Sequence of the target, an ArpU-family phage transcriptional regulator or one domain of it: MVRATRYFSPIDHDKTIENAKEVLGNYWHHKRLAQRTKIVLRSPVMDGMPKSPSYGNKAEDKLVSHADELYYIACCEGAIESIENEDYRIILVESYLTPKTTRKSSLQLAAHLHVDRTTLWRQTQEALYAFAEICPLVKLDATSVQQ

Sequence of the starting 94-residue minibinder: SDRDRDRDRDRDRSRTIKFFRKFFRKNPKEFRKILEARDAEAFMDAIDKIMKKKKVKKEDRLDFGMNAVKAYFAEFGVPPDLFREMVILVVLRV

Backbone model:
């Protein structure tokens, strides 16, 4: 009988990885929104210009939205930083946090890490799962058995 | 070059976050108490004192305050509602 050294739970590993990909795939959307709002918040127009005749809740909504954007970014970056494996951190930073215009191709990244592309693919899946276990934005599906 | 200035800003951000994480670790009782009480005003009062002590330039205060919030989140896992309040106070009091 093969001894199982893993958690008992029938975790949907592939779905968990897909959820992590979705969270990290939205990172740049939130980062660009945060940069946009930061420019507006620093503007002299914010400090001295009359506000829209709309009720002041609109200004509060922008600030709340900005805070939520920053929270999303902080969760992604903090979870990646907390991963012990340095190669996993490099893979996730390059694949998701680096701008698409300067991002290494999978071939370039495999070469950088001195691995073949099959090994890079496997390590990427492992890195995404490690991210999912730490990031509060990623829901861990299929852990209902221990509930 | 604009890319070099962006890299310098990222490096300065990393330094500020390291500073605050170390600062919070040295004062864990105070900042754990702030977290448990959800006291975003007390947090901001503490950050204001640090800004004054370090003579943080007015144009740098927003980034400095936001990096403090990020470092606090990294050390204590701040709930989203408190995180939001802290961000709002940084913007309003900078």
């Amino acid at each position: 009988m093969v001894r199982a050294t893993r958690y008992f739970s029938p975790i949907d590993h592939d779905k968990t990885i897909e959820n992590a990909k979705e969270v990290l795939g939205n990172y740049w959307h939130h980062k660009r929104l945060a940069q946009r709002t930061k420019i507006v918040l620093r503007s002299p127009v914010m400090d001295g210009m009359p506000k829209s005749p709309s009720y002041g809740n609109k200004a509060e909504d922008k600030l709340v939205s900005h805070a939520d954007e920053l929270y999303y970014i902080a969760c992604c970056e903090g979870a990646i930083e907390s991963i012990e494996n340095e190669d996993y951190r490099i893979i996730l930073v390059e694949s998701y946090l680096t701008p698409k215009t300067t991002r290494k191709s999978s071939l370039q990244l495999a070469a950088h890490l001195h691995v073949d592309r099959t090994t890079l693919w496997r390590q990427t899946q492992e890195a995404l799962y490690a991210f999912a276990e730490i990031c509060p934005l990623v829901k861990l599906d299929a852990t209902s058995v221990q509930q | 070059s604009d890319r070099d200035r962006d890299r310098d800003r990222d490096r300065d951000r990393s330094r500020t976050i390291k500073f605050f994480r170390k600062f919070f670790r040295k004062n864990p009782k105070e900042f754990r108490k702030i977290l448990e009480a959800r006291d975003a005003e007390a947090f901001m009062d503490a950050i204001d004192k640090i800004m004054k002590k370090k003579k943080v330039k007015k144009e740098d205060r927003l980034d400095f305050g936001m990096n403090a919030v990020k470092a606090y989140f990294a050390e204590f896992g701040v709930p989203p509602d408190l995180f939001r309040e802290m961000v709002i106070l940084v913007v309003l009091r900078v």

The site was largely helical. Binder helices 4 and 5 covered a mostly nonpolar patch that included target L63, A67, L70, Y71, A74 and C75. Around it, binder D63 formed salt bridges with target K38 and R42, and binder R84, K70 and R21 paired with target D68, E77 and E81, respectively. All structures and binding effects described here, however plausible, were computed rather than measured. Mutations refer to the binder, and each variant was compared with the parent, the best design up to that point.

## Trial 1: V87M

The V87M variant was set against the parent, and its predicted binding was inferior. In binder helix 5, V87 had rested against target A67 and L70. Methionine yielded no reliable model of the complex, possibly because its longer chain did not fit there. V87 was retained.

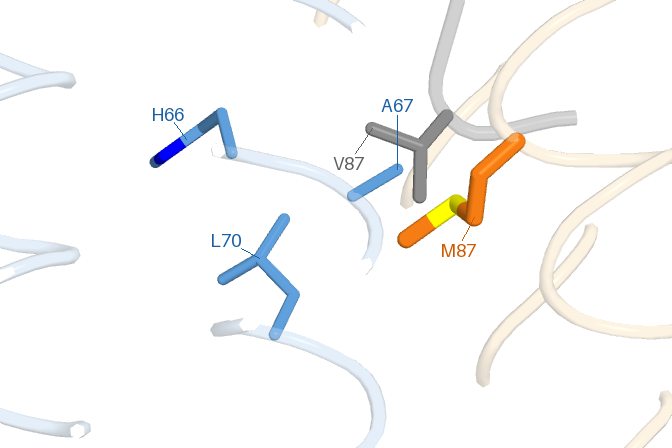
V87M near target H66, A67 and L70, with the old side chain in gray, the new one in orange and target residues in blue. Only one of the repeated predictions is pictured each time, with dashes for its possible hydrogen bonds; the text goes by what most predictions agree on, which may be fewer bonds.

## Trial 2: K70I

Introducing K70I gave tighter predicted binding. This helix 4 position exchanged a salt bridge with target E77 for a glancing contact with target A74. Binder R13 took over the pairing with E77, which may have offset the lost lysine, while binder L92 left target L63. The variant became the parent.

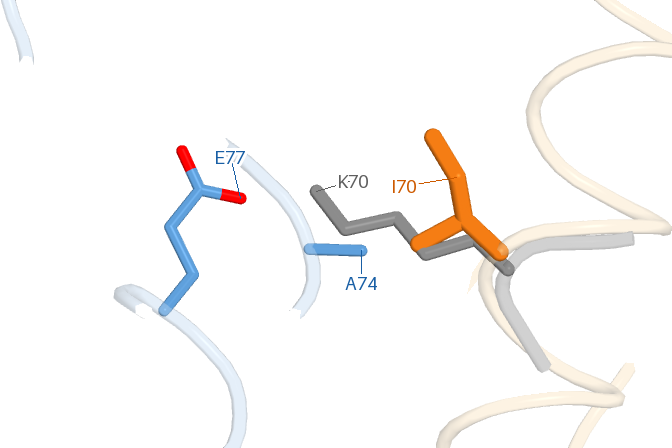
K70I beside target A74 and E77.

## Trial 3: N27H

With N27H, recognition of the target was predicted to deteriorate. Binder N27 lay in a loop and had no persistent target contact, yet the variant could not be placed on the target with confidence. The contacts offered no explanation, and N27 was kept.

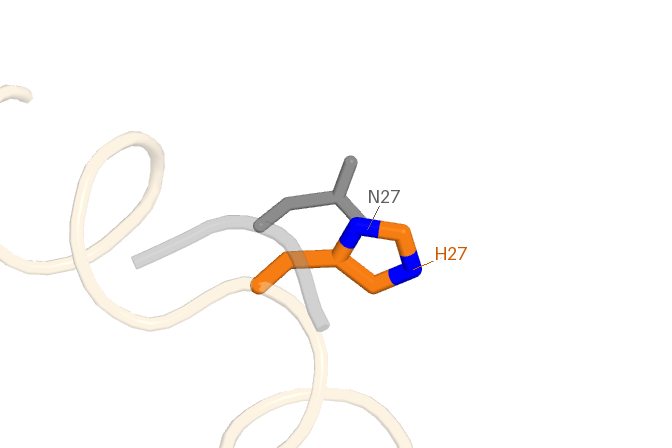
N27H, with no target residue near enough to draw.

## Trial 4: I17R/F23Y

Compared with the parent, I17R/F23Y was far superior in predicted binding. Neither helix 1 position had consistently touched the target. Y23 still did not, but R17 lay along target E77 and formed a salt bridge with it.

The binder shifted: its I70 settled against target A74 and E77, its F73 moved from target Y71 and A74 to G78, and its D63 lost target R42. A long cationic side chain plausibly suited this acidic edge, although the mutations were not tested separately. Both were carried forward.

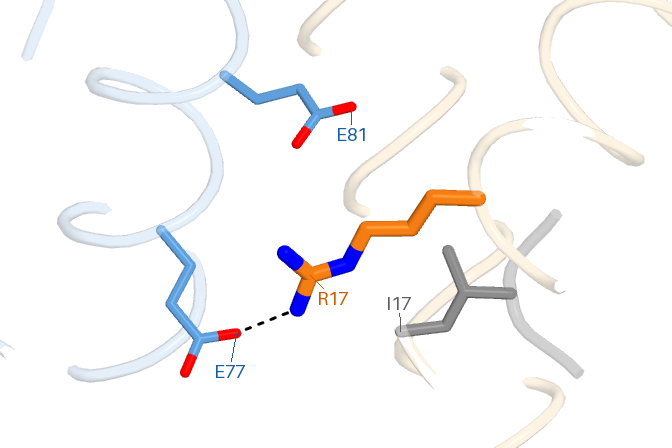
I17R beside target E77 and E81.

## Trial 5: R13F/R17E

Introducing R13F/R17E led to much looser predicted binding. Both helix 1 arginines had paired with target E77, with R13 also close to the like-charged target K31. F13 only grazed E77, and E17 made no lasting contact. As the binder moved, its I70 lost target A74 and E77, and its F73 lost G78. Reversing a charge beside target glutamates was a likely cause, though not an isolated one. The parent stood.

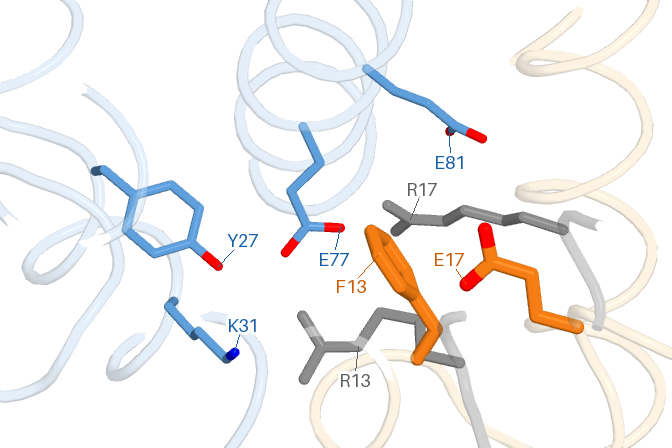
R13F/R17E with target Y27, K31, E77 and E81.

## Trial 6: R13H/R21Q

When R13H/R21Q was made, predicted recognition deteriorated sharply. Binder R13 and R21 had formed salt bridges with target E77 and E81, respectively, and neither replacement held a contact. Binder F73 slid back to target Y71 and A74, while binder I70 lost A74 and E77. Less positive charge on helix 1 probably loosened its hold on the acidic edge, but neither mutation could be blamed alone. Both were discarded.

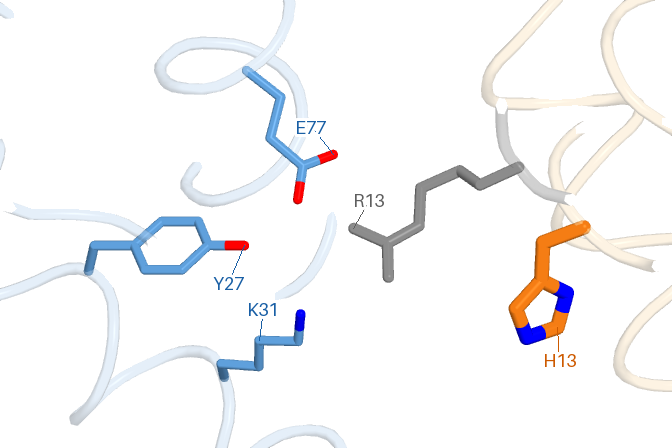
R13H near target Y27, K31 and E77.

## Trial 7: R84K

Against the parent, R84K proved far inferior in modelled binding. In binder helix 5, R84 had paired with target D68 and leaned on Y71. Lysine preserved both interactions and also touched target A67, but the binder shifted, drawing its I70 away from target E77 and its F73 away from G78. Charge alone seemed insufficient; the reach or flat guanidinium group of arginine may have mattered. R84 stayed.

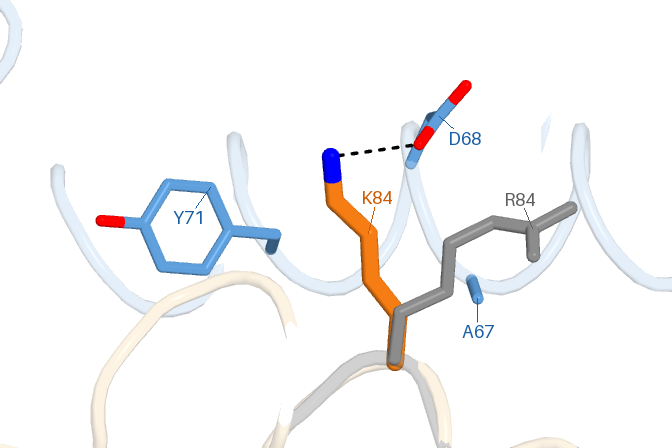
R84K with target A67, D68 and Y71, the old binder superposed on the new pose.

## Trial 8: R3D

Introducing R3D produced much looser computed binding. Near the start of binder helix 1, R3 had only brushed target T102, and aspartate had no stable contact. In the altered pose, binder F73 lost target G78 and I134, and binder A74 lost target E81. The faint original contact hardly accounted for so large an effect, although the charge reversal may have contributed. The mutation was dropped.

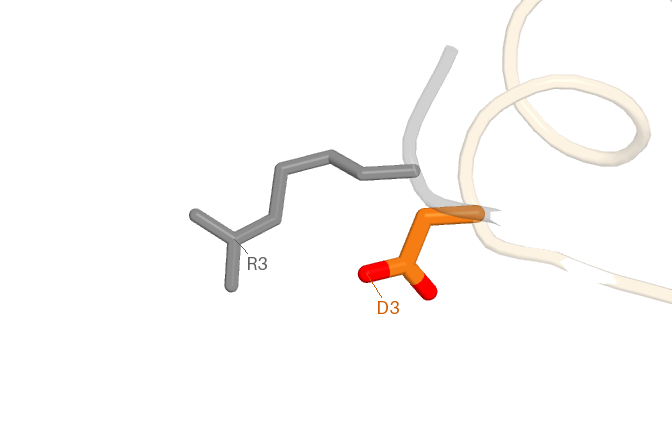
R3D, with the old binder superposed on the new pose and no target residue in range.

## Trial 9: I50V

With I50V, recognition was predicted to improve. The mutation removed a methyl group from binder helix 3, where neither residue steadily touched the target. The contacts did not explain the gain, which may have arisen within the binder's own fold. This variant became the parent.

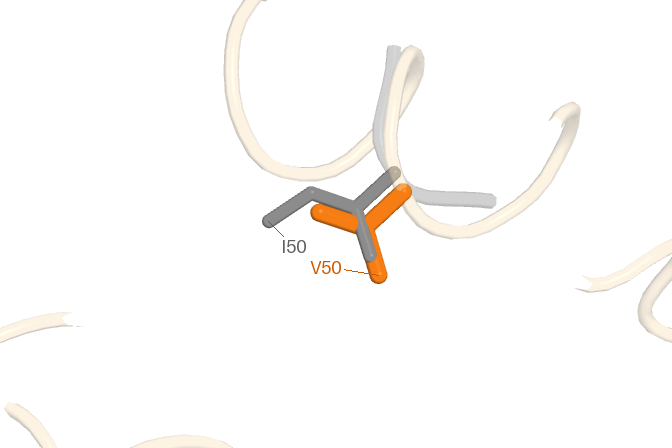
I50V, with no target residue close enough to show.

## Trial 10: E41D

The E41D variant was essentially indistinguishable from the parent in predicted binding. This helix 3 side chain kept its charge and made no regular target contact at either length. Elsewhere, binder V87 lost contact with target A67 at no evident cost. E41 was retained.

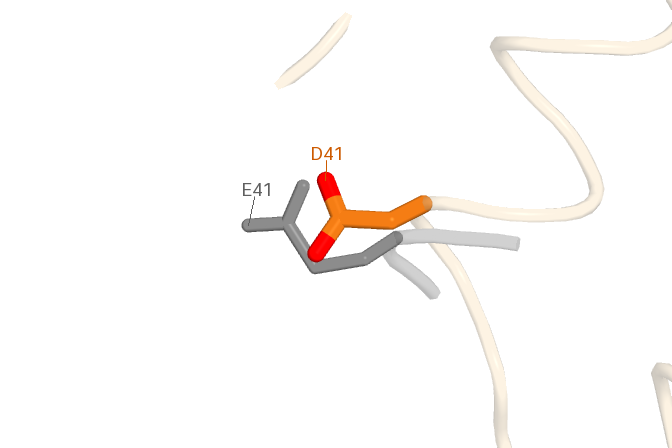
E41D, with no target residue in drawing range.

## Trial 11: F73I

Introducing F73I gave far looser predicted binding. The ring of F73, in binder helix 4, had nestled against target G78, I134 and P136, whereas isoleucine produced no dependable pose. Glycine leaves an exposed stretch of helix that a flat ring can cover, and the shorter, branched side chain presumably could not span this surface. F73 was kept.

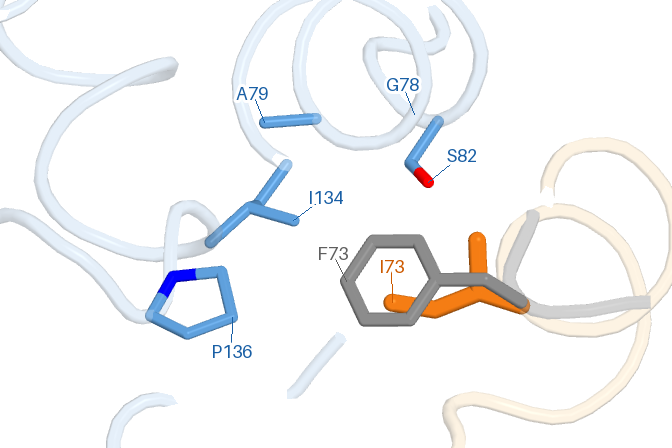
F73I with target G78, A79, S82, I134 and P136, the variant superposed on the parent's pose.

## Trial 12: L62I

After L62I, predicted recognition continued about unaltered. In binder helix 4, L62 had lain against target L70, which isoleucine touched only lightly. A close fit here therefore appeared to contribute little. The parent was unchanged.

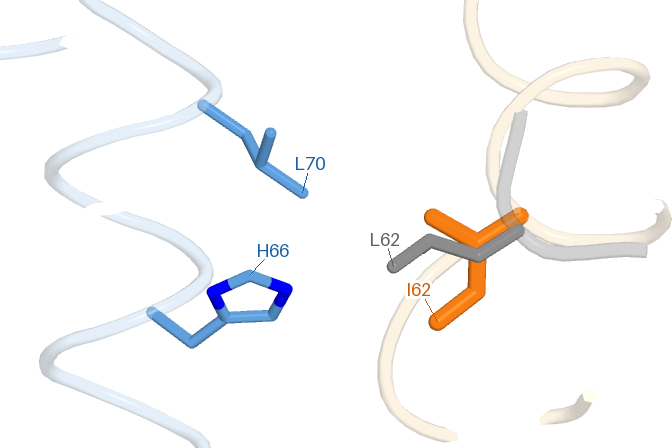
L62I near target H66 and L70.

## Trial 13: F20L/F83L/L89A

Set against the parent, F20L/F83L/L89A showed superior predicted binding. Binder positions 20 (helix 1) and 89 (helix 5) had no steady target contact before or after. At position 83 in helix 5, leucine kept target Y71 and C75 but gave up A74. Binder F73 additionally reached target C75 and A79, while binder L92 lost target L63. The smaller leucine may have made room for F73, but no mutation was tested alone. The triple variant became the parent.

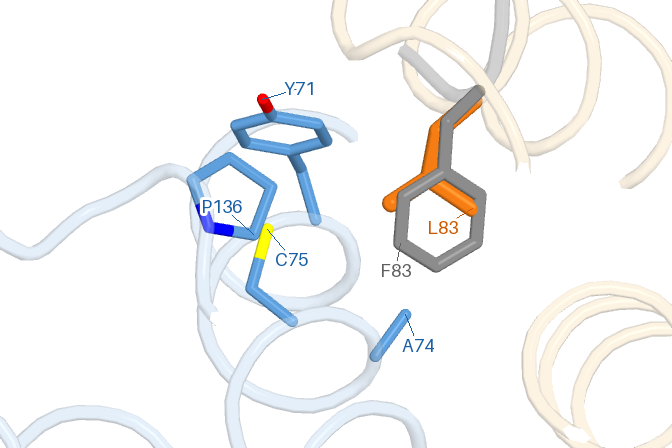
F83L with target Y71, A74, C75 and P136.

## Trial 14: D10A/R13N

Introducing D10A/R13N left predicted binding about steady. In this parent, binder R13 sat near the like-charged target K31 and no longer paired with E77, while binder D10 had no persistent contact. Neither new helix 1 residue engaged the target, and binder L92 regained target L63. R13 thus seemed dispensable here, hinting that the losses in trials 5 and 6 owed more to R17E and R21Q, although the parent had since changed. Neither mutation was adopted.

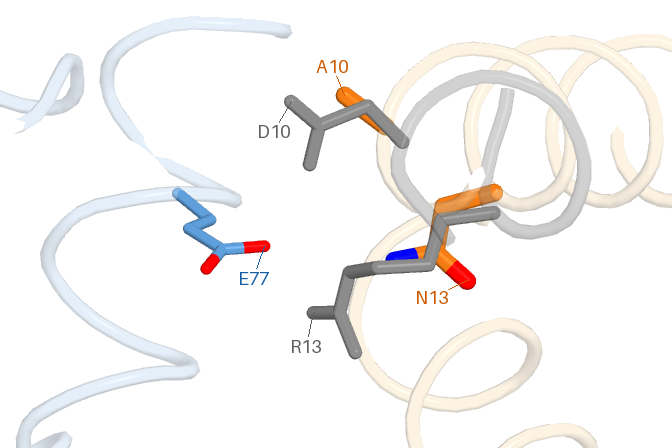
D10A/R13N with target E77.

## Trial 15: D12E/K33A

With D12E/K33A, recognition was predicted to remain much the same. Binder positions 12 (helix 1) and 33 (helix 2) made no lasting target contact in either design, consistent with their tolerating a longer acid and a lost charge. The parent was retained.

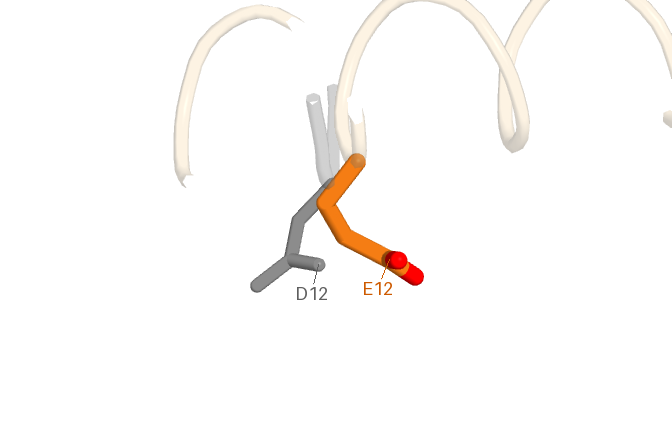
D12E, with no target residue nearby to draw.

## Trial 16: A74Y

The A74Y variant was far inferior to the parent in predicted binding. In binder helix 4, A74 had sat against target E81. Tyrosine touched both E81 and S82, but binder L83 lost target C75. The bulky ring may have propped the helices apart despite its added contact. Alanine was kept.

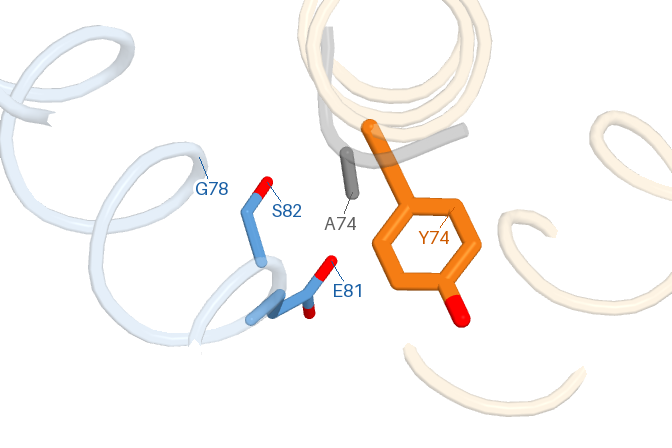
A74Y beside target G78, E81 and S82.

## Final design and target preferences

The best design came from trial 13 and carried I17R/F20L/F23Y/I50V/K70I/F83L/L89A. Its interface was modelled with confidence, and its predicted binding far exceeded that of the starting design.

Final sequence: SDRDRDRDRDRDRSRTRKFLRKYFRKNPKEFRKILEARDAEAFMDAIDKVMKKKKVKKEDRLDFGMNAVIAYFAEFGVPPDLLREMVIAVVLRV

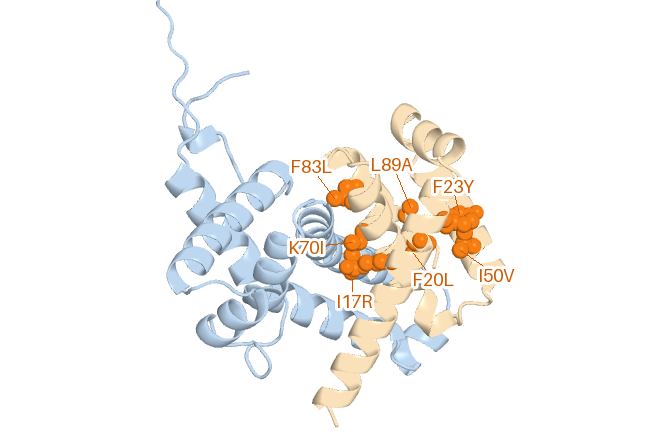
The final complex, with the target in pale blue, the binder in pale orange and side chains that differ from the start as orange spheres.

The predictions favored a closely fitted nonpolar center. Its main feature was an aromatic ring at binder position 73, against target C75, G78, A79, I134 and P136. Around it, they preferred isoleucine at binder 70 over target A74 and E77, a small alanine at binder 74, and a compact valine at binder 87 against target A67, L70 and Y71. Leucine at binder 83 was accommodated beside target Y71 and C75, and binder M66 covered target L70 but was never varied.

At the rim, the predictions favored arginines: binder R84 for target D68 and Y71, and, judging from combined mutations, R17 and R21 for target E77 and E81. Binder D63, also never varied, paired with target K38. The models argued against removing or reversing positive charge at binder 17 and 21, and against lysine at 84, isoleucine at 73, tyrosine at 74 and methionine at 87. They also disfavored R3D and N27H, showing that positions with little or no target contact were not always free to change.